Antibody Fv variants against a molybdopterin synthase sulfur carrier subunit

Target, the molybdopterin synthase sulfur carrier subunit from Verrucomicrobiota: MKLRVLFFSVLRDITGTDEISVEVPAGATMGELLAQVEARWPKIAEWQGSLLLALDQTYVKRDEPLHDGGEVAIMPPVQGG

Starting Fv: VH: QVQLQESGPGLVKPSETLSLTCTVSGFSVSSYSLHWVRQAPGKGLEWLGVILEKGKTNYNTPFTSRLTISVDTSKNQFSLKLSSVTAADTAVYYCARTSMLTLYHWGQGTLVTVSS VL: EIVLTQSPDFQSVTPKEKVTITCRASQSVIFMLHWYQQKPDQSPKLLIKHASELVSGIPSRFSGSGSGTDFTLTINSLEAEDAATYYCQQSFQFPWTFGQGTKLEIK

In silico complex, binder last:
Amino acid sequence: MKLRVLFFSVLRDITGTDEISVEVPAGATMGELLAQVEARWPKIAEWQGSLLLALDQTYVKRDEPLHDGGEVAIMPPVQGG
Amino acid sequence: QVQLQESGPGLVKPSETLSLTCTVSGFSVSSYSLHWVRQAPGKGLEWLGVILEKGKTNYNTPFTSRLTISVDTSKNQFSLKLSSVTAADTAVYYCARTSMLTLYHWGQGTLVTVSS
Amino acid sequence: EIVLTQSPDFQSVTPKEKVTITCRASQSVIFMLHWYQQKPDQSPKLLIKHASELVSGIPSRFSGSGSGTDFTLTINSLEAEDAATYYCQQSFQFPWTFGQGTKLEIK
Repeated sequence: MKLRVLFFSVLRDITGTDEISVEVPAGATMGELLAQVEARWPKIAEWQGSLLLALDQTYVKRDEPLHDGGEVAIMPPVQGG
Repeated sequence: QVQLQESGPGLVKPSETLSLTCTVSGFSVSSYSLHWVRQAPGKGLEWLGVILEKGKTNYNTPFTSRLTISVDTSKNQFSLKLSSVTAADTAVYYCARTSMLTLYHWGQGTLVTVSS
Repeated sequence: EIVLTQSPDFQSVTPKEKVTITCRASQSVIFMLHWYQQKPDQSPKLLIKHASELVSGIPSRFSGSGSGTDFTLTINSLEAEDAATYYCQQSFQFPWTFGQGTKLEIK
């Protein structure tokens, strides 16, 4: 399934983009998506669980199941600059 | 490219249901969260609610019993129904889509007057 | 619900002056605070997103600052076309809310 992943604040500087498309296995959770993102950009793992995560404009925890066409927002708790 | 356009009756009688449609182009209604905002004459902006990509809705507290937001994917449209209207529901109604969790894309708005 | 309180409600200003509008949130919205301009009979137009990010195509005389609960929109060297009502809005949590608006008039 495919998701739109949005990066905010300093995370855009790390990734070089506002948005990517990510494909994950059916039944994947937010935590599993975040693990793929952290594998691609290891600096993002430095937040050690303090990132704010949203699915379809609603804050969620890492155990939230994903769905095809979902919008994922990954936000630091403060704006970097 | 992304465009939204409100349509519906400009006049609604008290106690009846206000019904509006937003026709969109440049994106699919099934792929984005879609919002309604209104503005009474001479007043500020009021967020009414959203329909999320999975079809779940969130309505502003005063409207939870009267508001329905729905999508029609075959027509690439989404709609607002507000039941039991009064003069206080007279407003310009806007449909909107987000970019980066901001209301970036707006329709032009449509005035609905509630009057006998 | 997060209440956004703007100040001032109304300001009459001379062209080329610096204008400052504030928005205070009743609880932290981190950086999920945005500024809109609305001219008569027009849809709102996004100016500043995420507290301080200028939207593409918006003149550089507009800037935003703040985080948490206290935010500021600044217009450096006001132009006559900036006569409008300005709204702050938070997208940190539902229900999304707007400030009450600040009307600017040009002398």

The site spans target strands bearing R4, L6, F8, E71 and M75, the loop from D56 to Y59, the C-terminal segment around Q79, and R12 on a helix. It thus combines a hydrophobic surface with polar and charged groups. Numbering is sequential along each chain and follows no antibody scheme.

All structures here are modelled, and every statement about binding rests on a computed assessment of the interface, with nothing measured. Each mutant is made from and compared with the template, the best design up to that point.

(1) Light-chain M32→L, in CDR-L1, greatly improves the modelled interface and becomes the template. Methionine rests against target M75, whereas leucine only grazes target Y59 and M75, and light-chain F31 loses contact with target V78. The contacts do not explain the gain, although a less flexible hydrophobic side chain may be easier to hold in place.

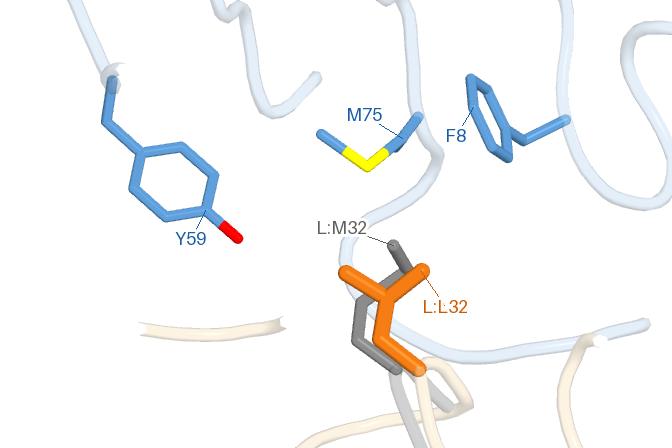
Light-chain M32→L near target F8, Y59 and M75, with the old side chain gray, the new one orange and target residues blue. Dashes in these pictures mark polar contacts in a single prediction; some don't hold up in repeat predictions, and the text doesn't count them.

(2) Heavy-chain K54→R, in CDR-H2, leaves predicted affinity about the same and is not kept. Both long, positive side chains lie against target H67, and the guanidinium group finds no additional partner.

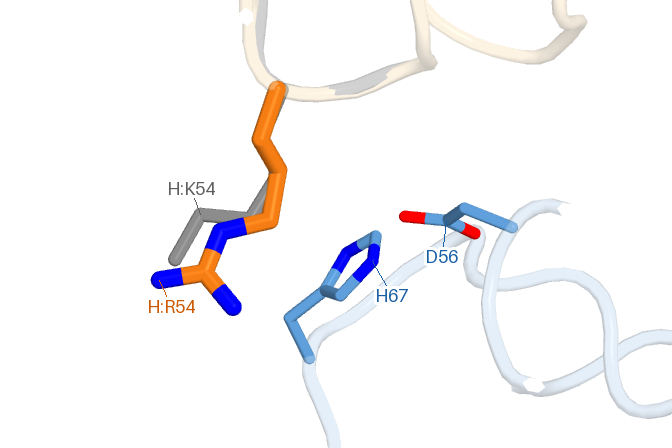
Heavy-chain K54→R with target D56 and H67.

(3) Heavy-chain V50→T, in CDR-H2, scores far below the template. Valine brushes target Q57, while threonine makes no consistent target contact. The hydrogen bond to Q57 from heavy-chain H35 gives way to one from heavy-chain S33. Since valine and threonine are similar in shape, the cost may come from placing a hydroxyl where a methyl group is preferred.

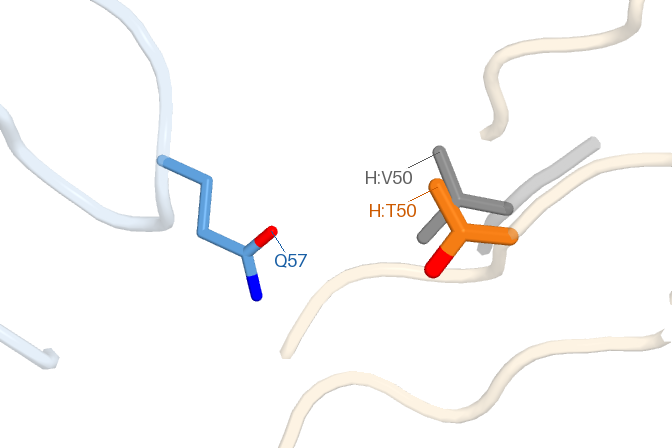
Heavy-chain V50→T with target Q57.

(4) With light-chain H50→W, in CDR-L2, predicted affinity falls steeply. Histidine sits against target F8, but the mutant cannot be placed reliably on the target, so its contacts are unknown. Tryptophan often pairs well with phenylalanine, yet there may be no room for its larger ring system here.

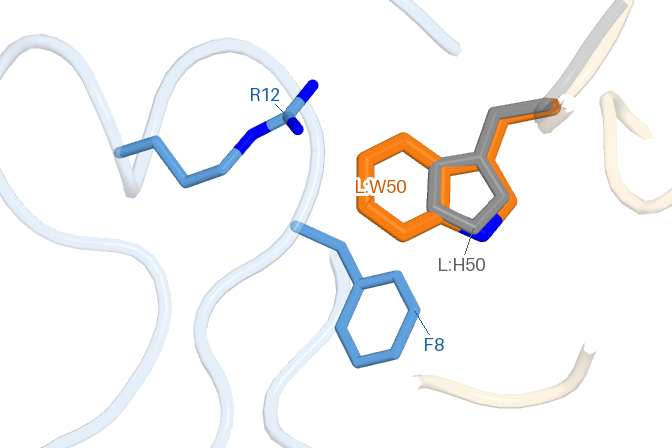
Light-chain H50→W, overlaid on the template's pose, with target F8 and R12.

(5) Heavy-chain T98→D, in CDR-H3, is expected to hurt binding severely. Threonine forms a hydrogen bond with target Q57, and the aspartate mutant has no dependable binding geometry. Aspartate can also accept hydrogen bonds, but removing water from its charge is probably too costly beside a neutral amide.

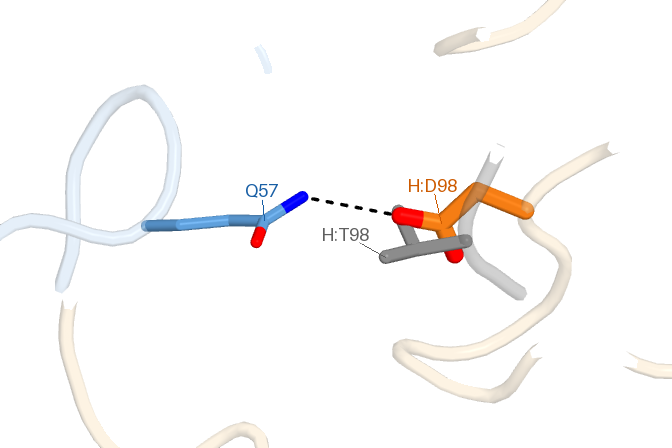
Heavy-chain T98→D with target Q57.

(6) The modelled interface deteriorates sharply with heavy-chain S33→R, in CDR-H1. Serine fits against target Q57, whereas the complex with arginine is uncertain. Target D56 and E71 offer negative charges nearby, but the long side chain may not fit well enough to use them.

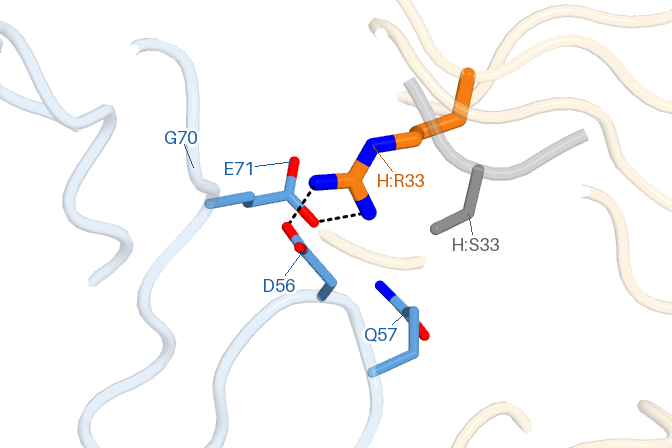
Heavy-chain S33→R with target D56, Q57, G70 and E71.

(7) Light-chain S52→R, in CDR-L2, is predicted to diminish binding. In the template, serine makes only a glancing contact with target Q79, and arginine instead reaches the target's last residue, G81. Touching a chain end that is likely to be mobile may not repay the cost of ordering a long side chain.

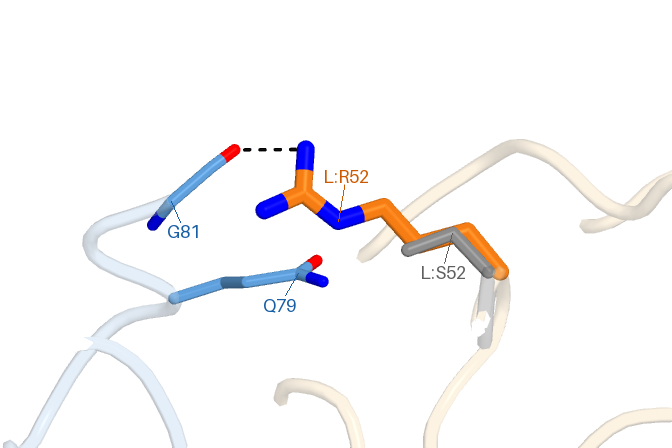
Light-chain S52→R with target Q79 and G81.

(8) Light-chain S52→D scores far below the template. Serine's faint contact with target Q79 gives way to a model too uncertain to interpret. Both charges fare worse than serine, which suggests a preference for a small, neutral residue.

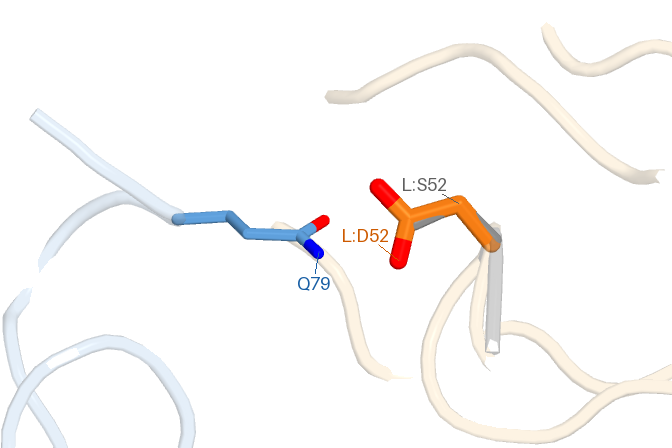
Light-chain S52→D, overlaid on the template's pose, with target Q79.

(9) Predicted affinity falls markedly with heavy-chain S33→N. Serine adjoins target Q57, and although asparagine could in principle hydrogen-bond to that amide, no convincing arrangement emerges. Together with the arginine mutant, this points to a tight size limit.

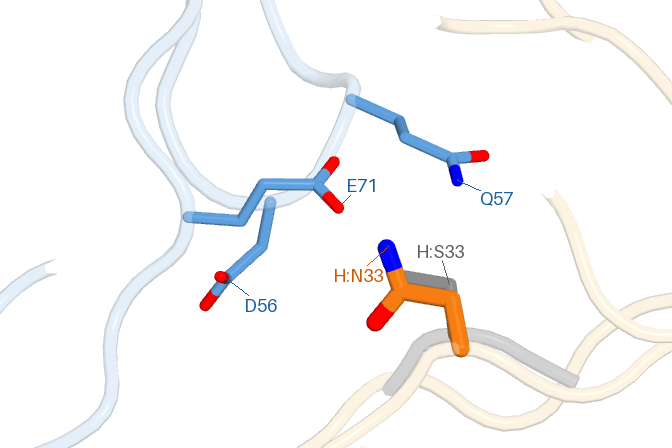
Heavy-chain S33→N with target D56, Q57 and E71.

(10) Light-chain F92→L, in CDR-L3, is predicted to diminish binding greatly. In the template, phenylalanine lies against target Y59 and also hydrogen-bonds to it through the backbone. The mutant's placement is unresolved. Leucine retains the backbone groups and the hydrophobicity, so the flat aromatic ring is probably what matters.

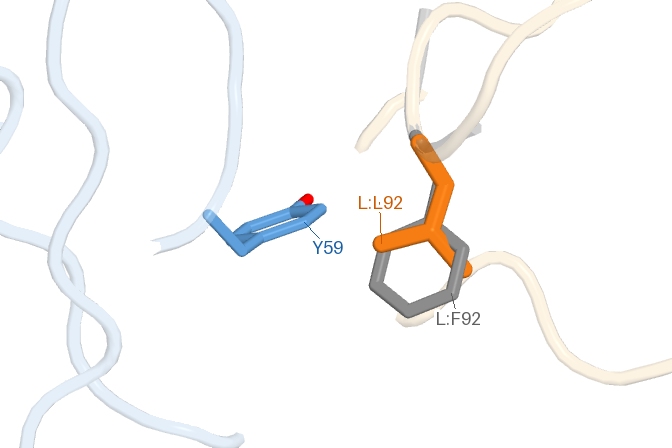
Light-chain F92→L, overlaid on the template's pose, with target Y59.

(11) With heavy-chain L52→R, in CDR-H2, the modelled interface deteriorates badly. Leucine contacts target D56, and arginine might seem a natural salt-bridge partner for it, but no trustworthy complex results. The extra length or the charge may be hard to accommodate against this target loop.

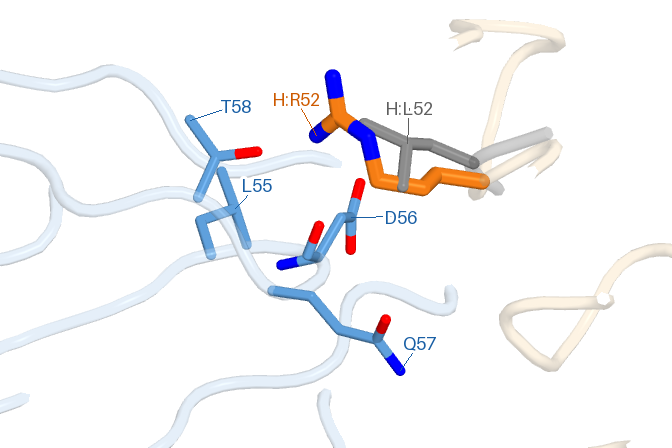
Heavy-chain L52→R, overlaid on the template's pose, with target L55, D56, Q57 and T58.

(12) Heavy-chain L101→W, in CDR-H3, is predicted to boost binding and joins light-chain L32 in the template. Leucine contacts target F8, Q57 and M75. Tryptophan keeps these, extends to target A54, Y59 and A73, and forms a hydrogen bond with target E71. Light-chain L32 now meets target F8, and target Q57 trades its hydrogen bonds with heavy-chain H35 and T98 for one with heavy-chain S33. The indole appears to cover a hydrophobic surface that leucine leaves partly open, while its NH suits the carboxylate at the edge.

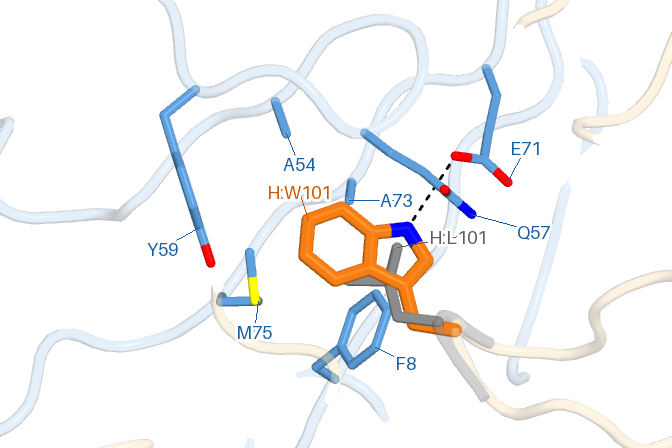
Heavy-chain L101→W with target F8, A54, Q57, Y59, E71, A73 and M75.

(13) Heavy-chain S31→G, in CDR-H1, scores about level with the template and is not adopted. Both residues hydrogen-bond to target R4 through the backbone, which presumably makes the side chain dispensable.

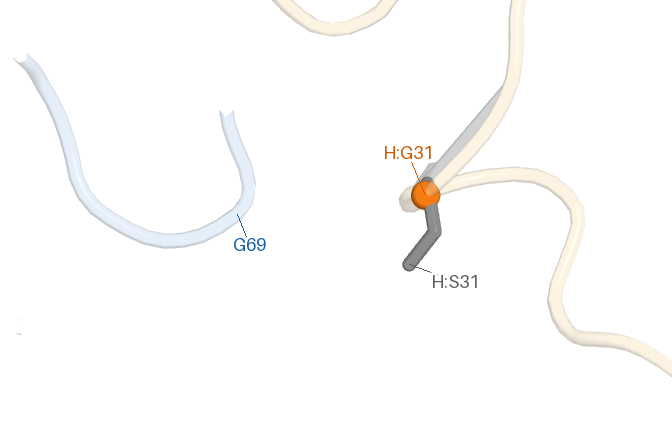
Heavy-chain S31→G with target G69.

(14) Heavy-chain T98→V is expected neither to help nor to hurt, and threonine stays. With heavy-chain W101 present, threonine has already lost its hydrogen bond and only skims target Q57, as does valine. Heavy-chain L52 gains a contact with Q57 without evident benefit. A neutral side chain of the same shape seems sufficient, although the contrast with aspartate involves different templates.

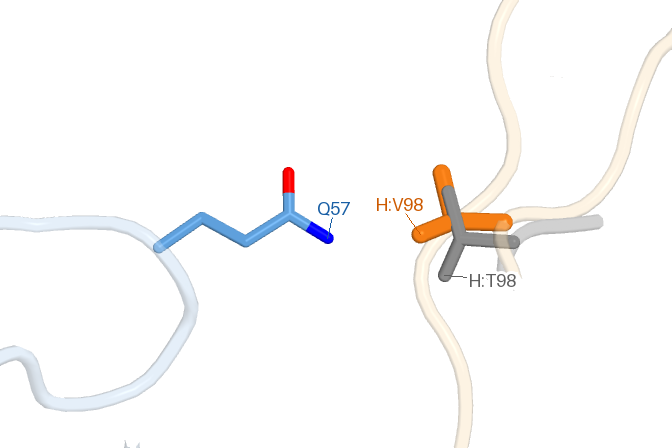
Heavy-chain T98→V with target Q57.

(15) Predicted affinity holds steady with heavy-chain L52→Q, which is not carried forward. Glutamine replaces leucine's packing against target D56 with a hydrogen bond to that residue's backbone. Heavy-chain E53 stops packing against D56, and light-chain W96 loses contact with target Q57, so gains and losses may cancel. Unlike arginine, this shorter, uncharged residue is tolerated.

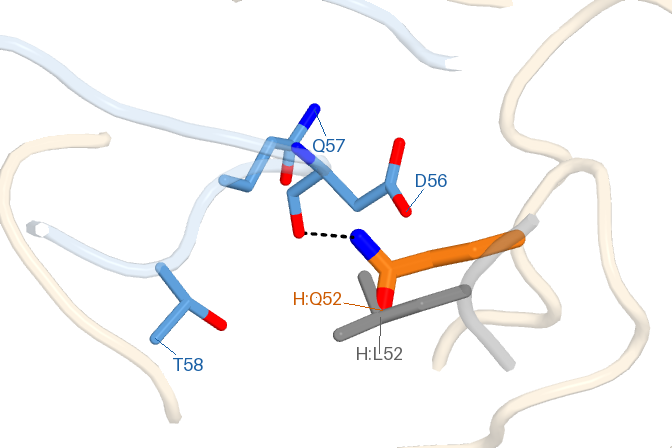
Heavy-chain L52→Q with target D56, Q57 and T58.

(16) With heavy-chain E53→L, in CDR-H2, predicted affinity rises, and the mutant becomes the template. Glutamate forms a salt bridge with target R4 but also lies close to the negative charges of target D56 and E71. Leucine gives up the bridge and nestles against target D56 and G70, while heavy-chain L52 loses its contact with D56. Relief of repulsion, together with the new packing, probably outweighs the lost ion pair.

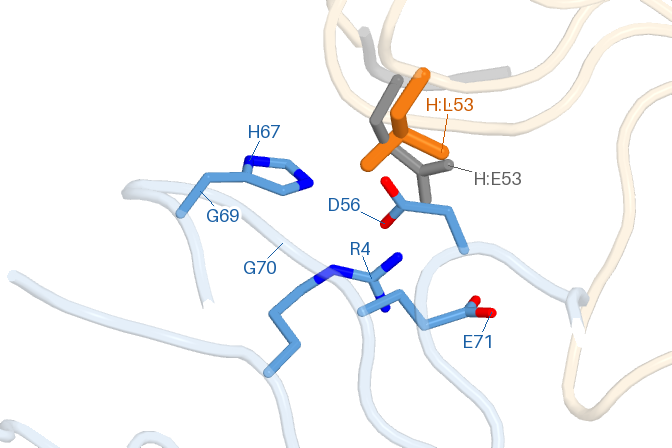
Heavy-chain E53→L with target R4, D56, H67, G69, G70 and E71.

(17) Heavy-chain Y32→W, in CDR-H1, makes little difference to predicted binding, so tyrosine remains. Either ring lies against target R4, although with tryptophan the backbone of heavy-chain S31 no longer hydrogen-bonds to that arginine. The larger ring reaches no new partner.

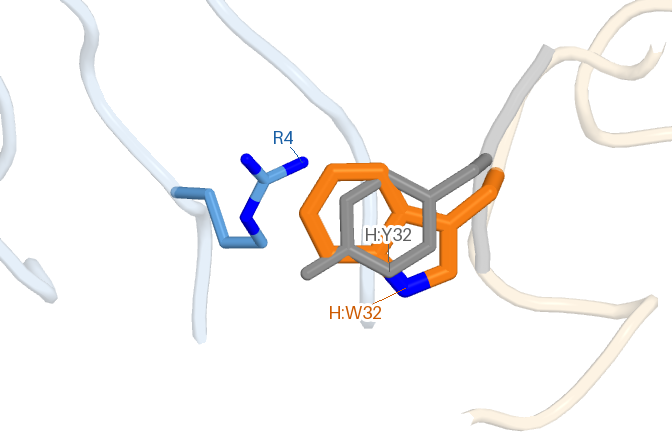
Heavy-chain Y32→W with target R4.

(18) Heavy-chain K54→N scores on a par with the template, which is retained. The side chain's contact shifts from target H67 to target D56. Similar results for lysine, arginine and asparagine suggest that a positive charge contributes little here.

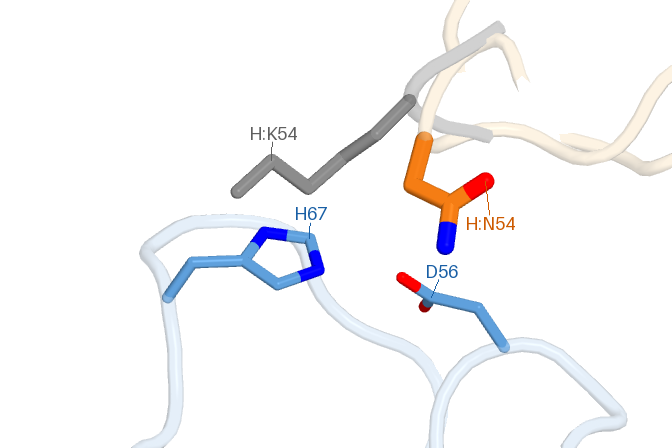
Heavy-chain K54→N with target D56 and H67.

The best design overall is mutant 16, which combines light-chain M32→L with heavy-chain L101→W and E53→L. It scores far above the starting Fv, and its interface is predicted with confidence.

Final Fv: VH: QVQLQESGPGLVKPSETLSLTCTVSGFSVSSYSLHWVRQAPGKGLEWLGVILLKGKTNYNTPFTSRLTISVDTSKNQFSLKLSSVTAADTAVYYCARTSMWTLYHWGQGTLVTVSS VL: EIVLTQSPDFQSVTPKEKVTITCRASQSVIFLLHWYQQKPDQSPKLLIKHASELVSGIPSRFSGSGSGTDFTLTINSLEAEDAATYYCQQSFQFPWTFGQGTKLEIK

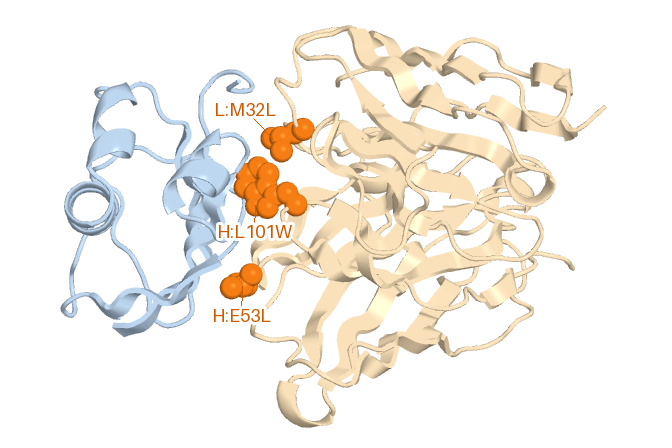
The whole final complex, with the target pale blue, the Fv pale orange and the side chains that differ from the start as orange spheres.

The predictions favor a binder that covers the surface around target F8 and M75 with well-fitted hydrophobic side chains. Heavy-chain W101 is central, spanning that surface and hydrogen-bonding to target E71, with heavy-chain M100 and light-chain F31, L32 and H50 around it. Target Y59 is best met by an aromatic ring at light-chain 92. Target Q57, which contacts light-chain F94 and W96, is best served by compact, neutral heavy-chain neighbors: serine at 33, valine at 50, and threonine or valine at 98.

Near target D56 and E71, the models prefer leucine to glutamate at heavy-chain 53, even at the price of a salt bridge. Ion pairs occur elsewhere in the final model, from light-chain K49 to target D18 and from light-chain E53 to target R12, although no mutant tests them. Heavy-chain 31, 32 and 54 tolerate the changes tried, and heavy-chain 52 accepts leucine or glutamine. The predictions argue against enlarging heavy-chain S33 or light-chain H50, making heavy-chain 50 polar, removing the ring at light-chain 92, and placing arginine at heavy-chain 52, aspartate at heavy-chain 98 or either charge at light-chain 52.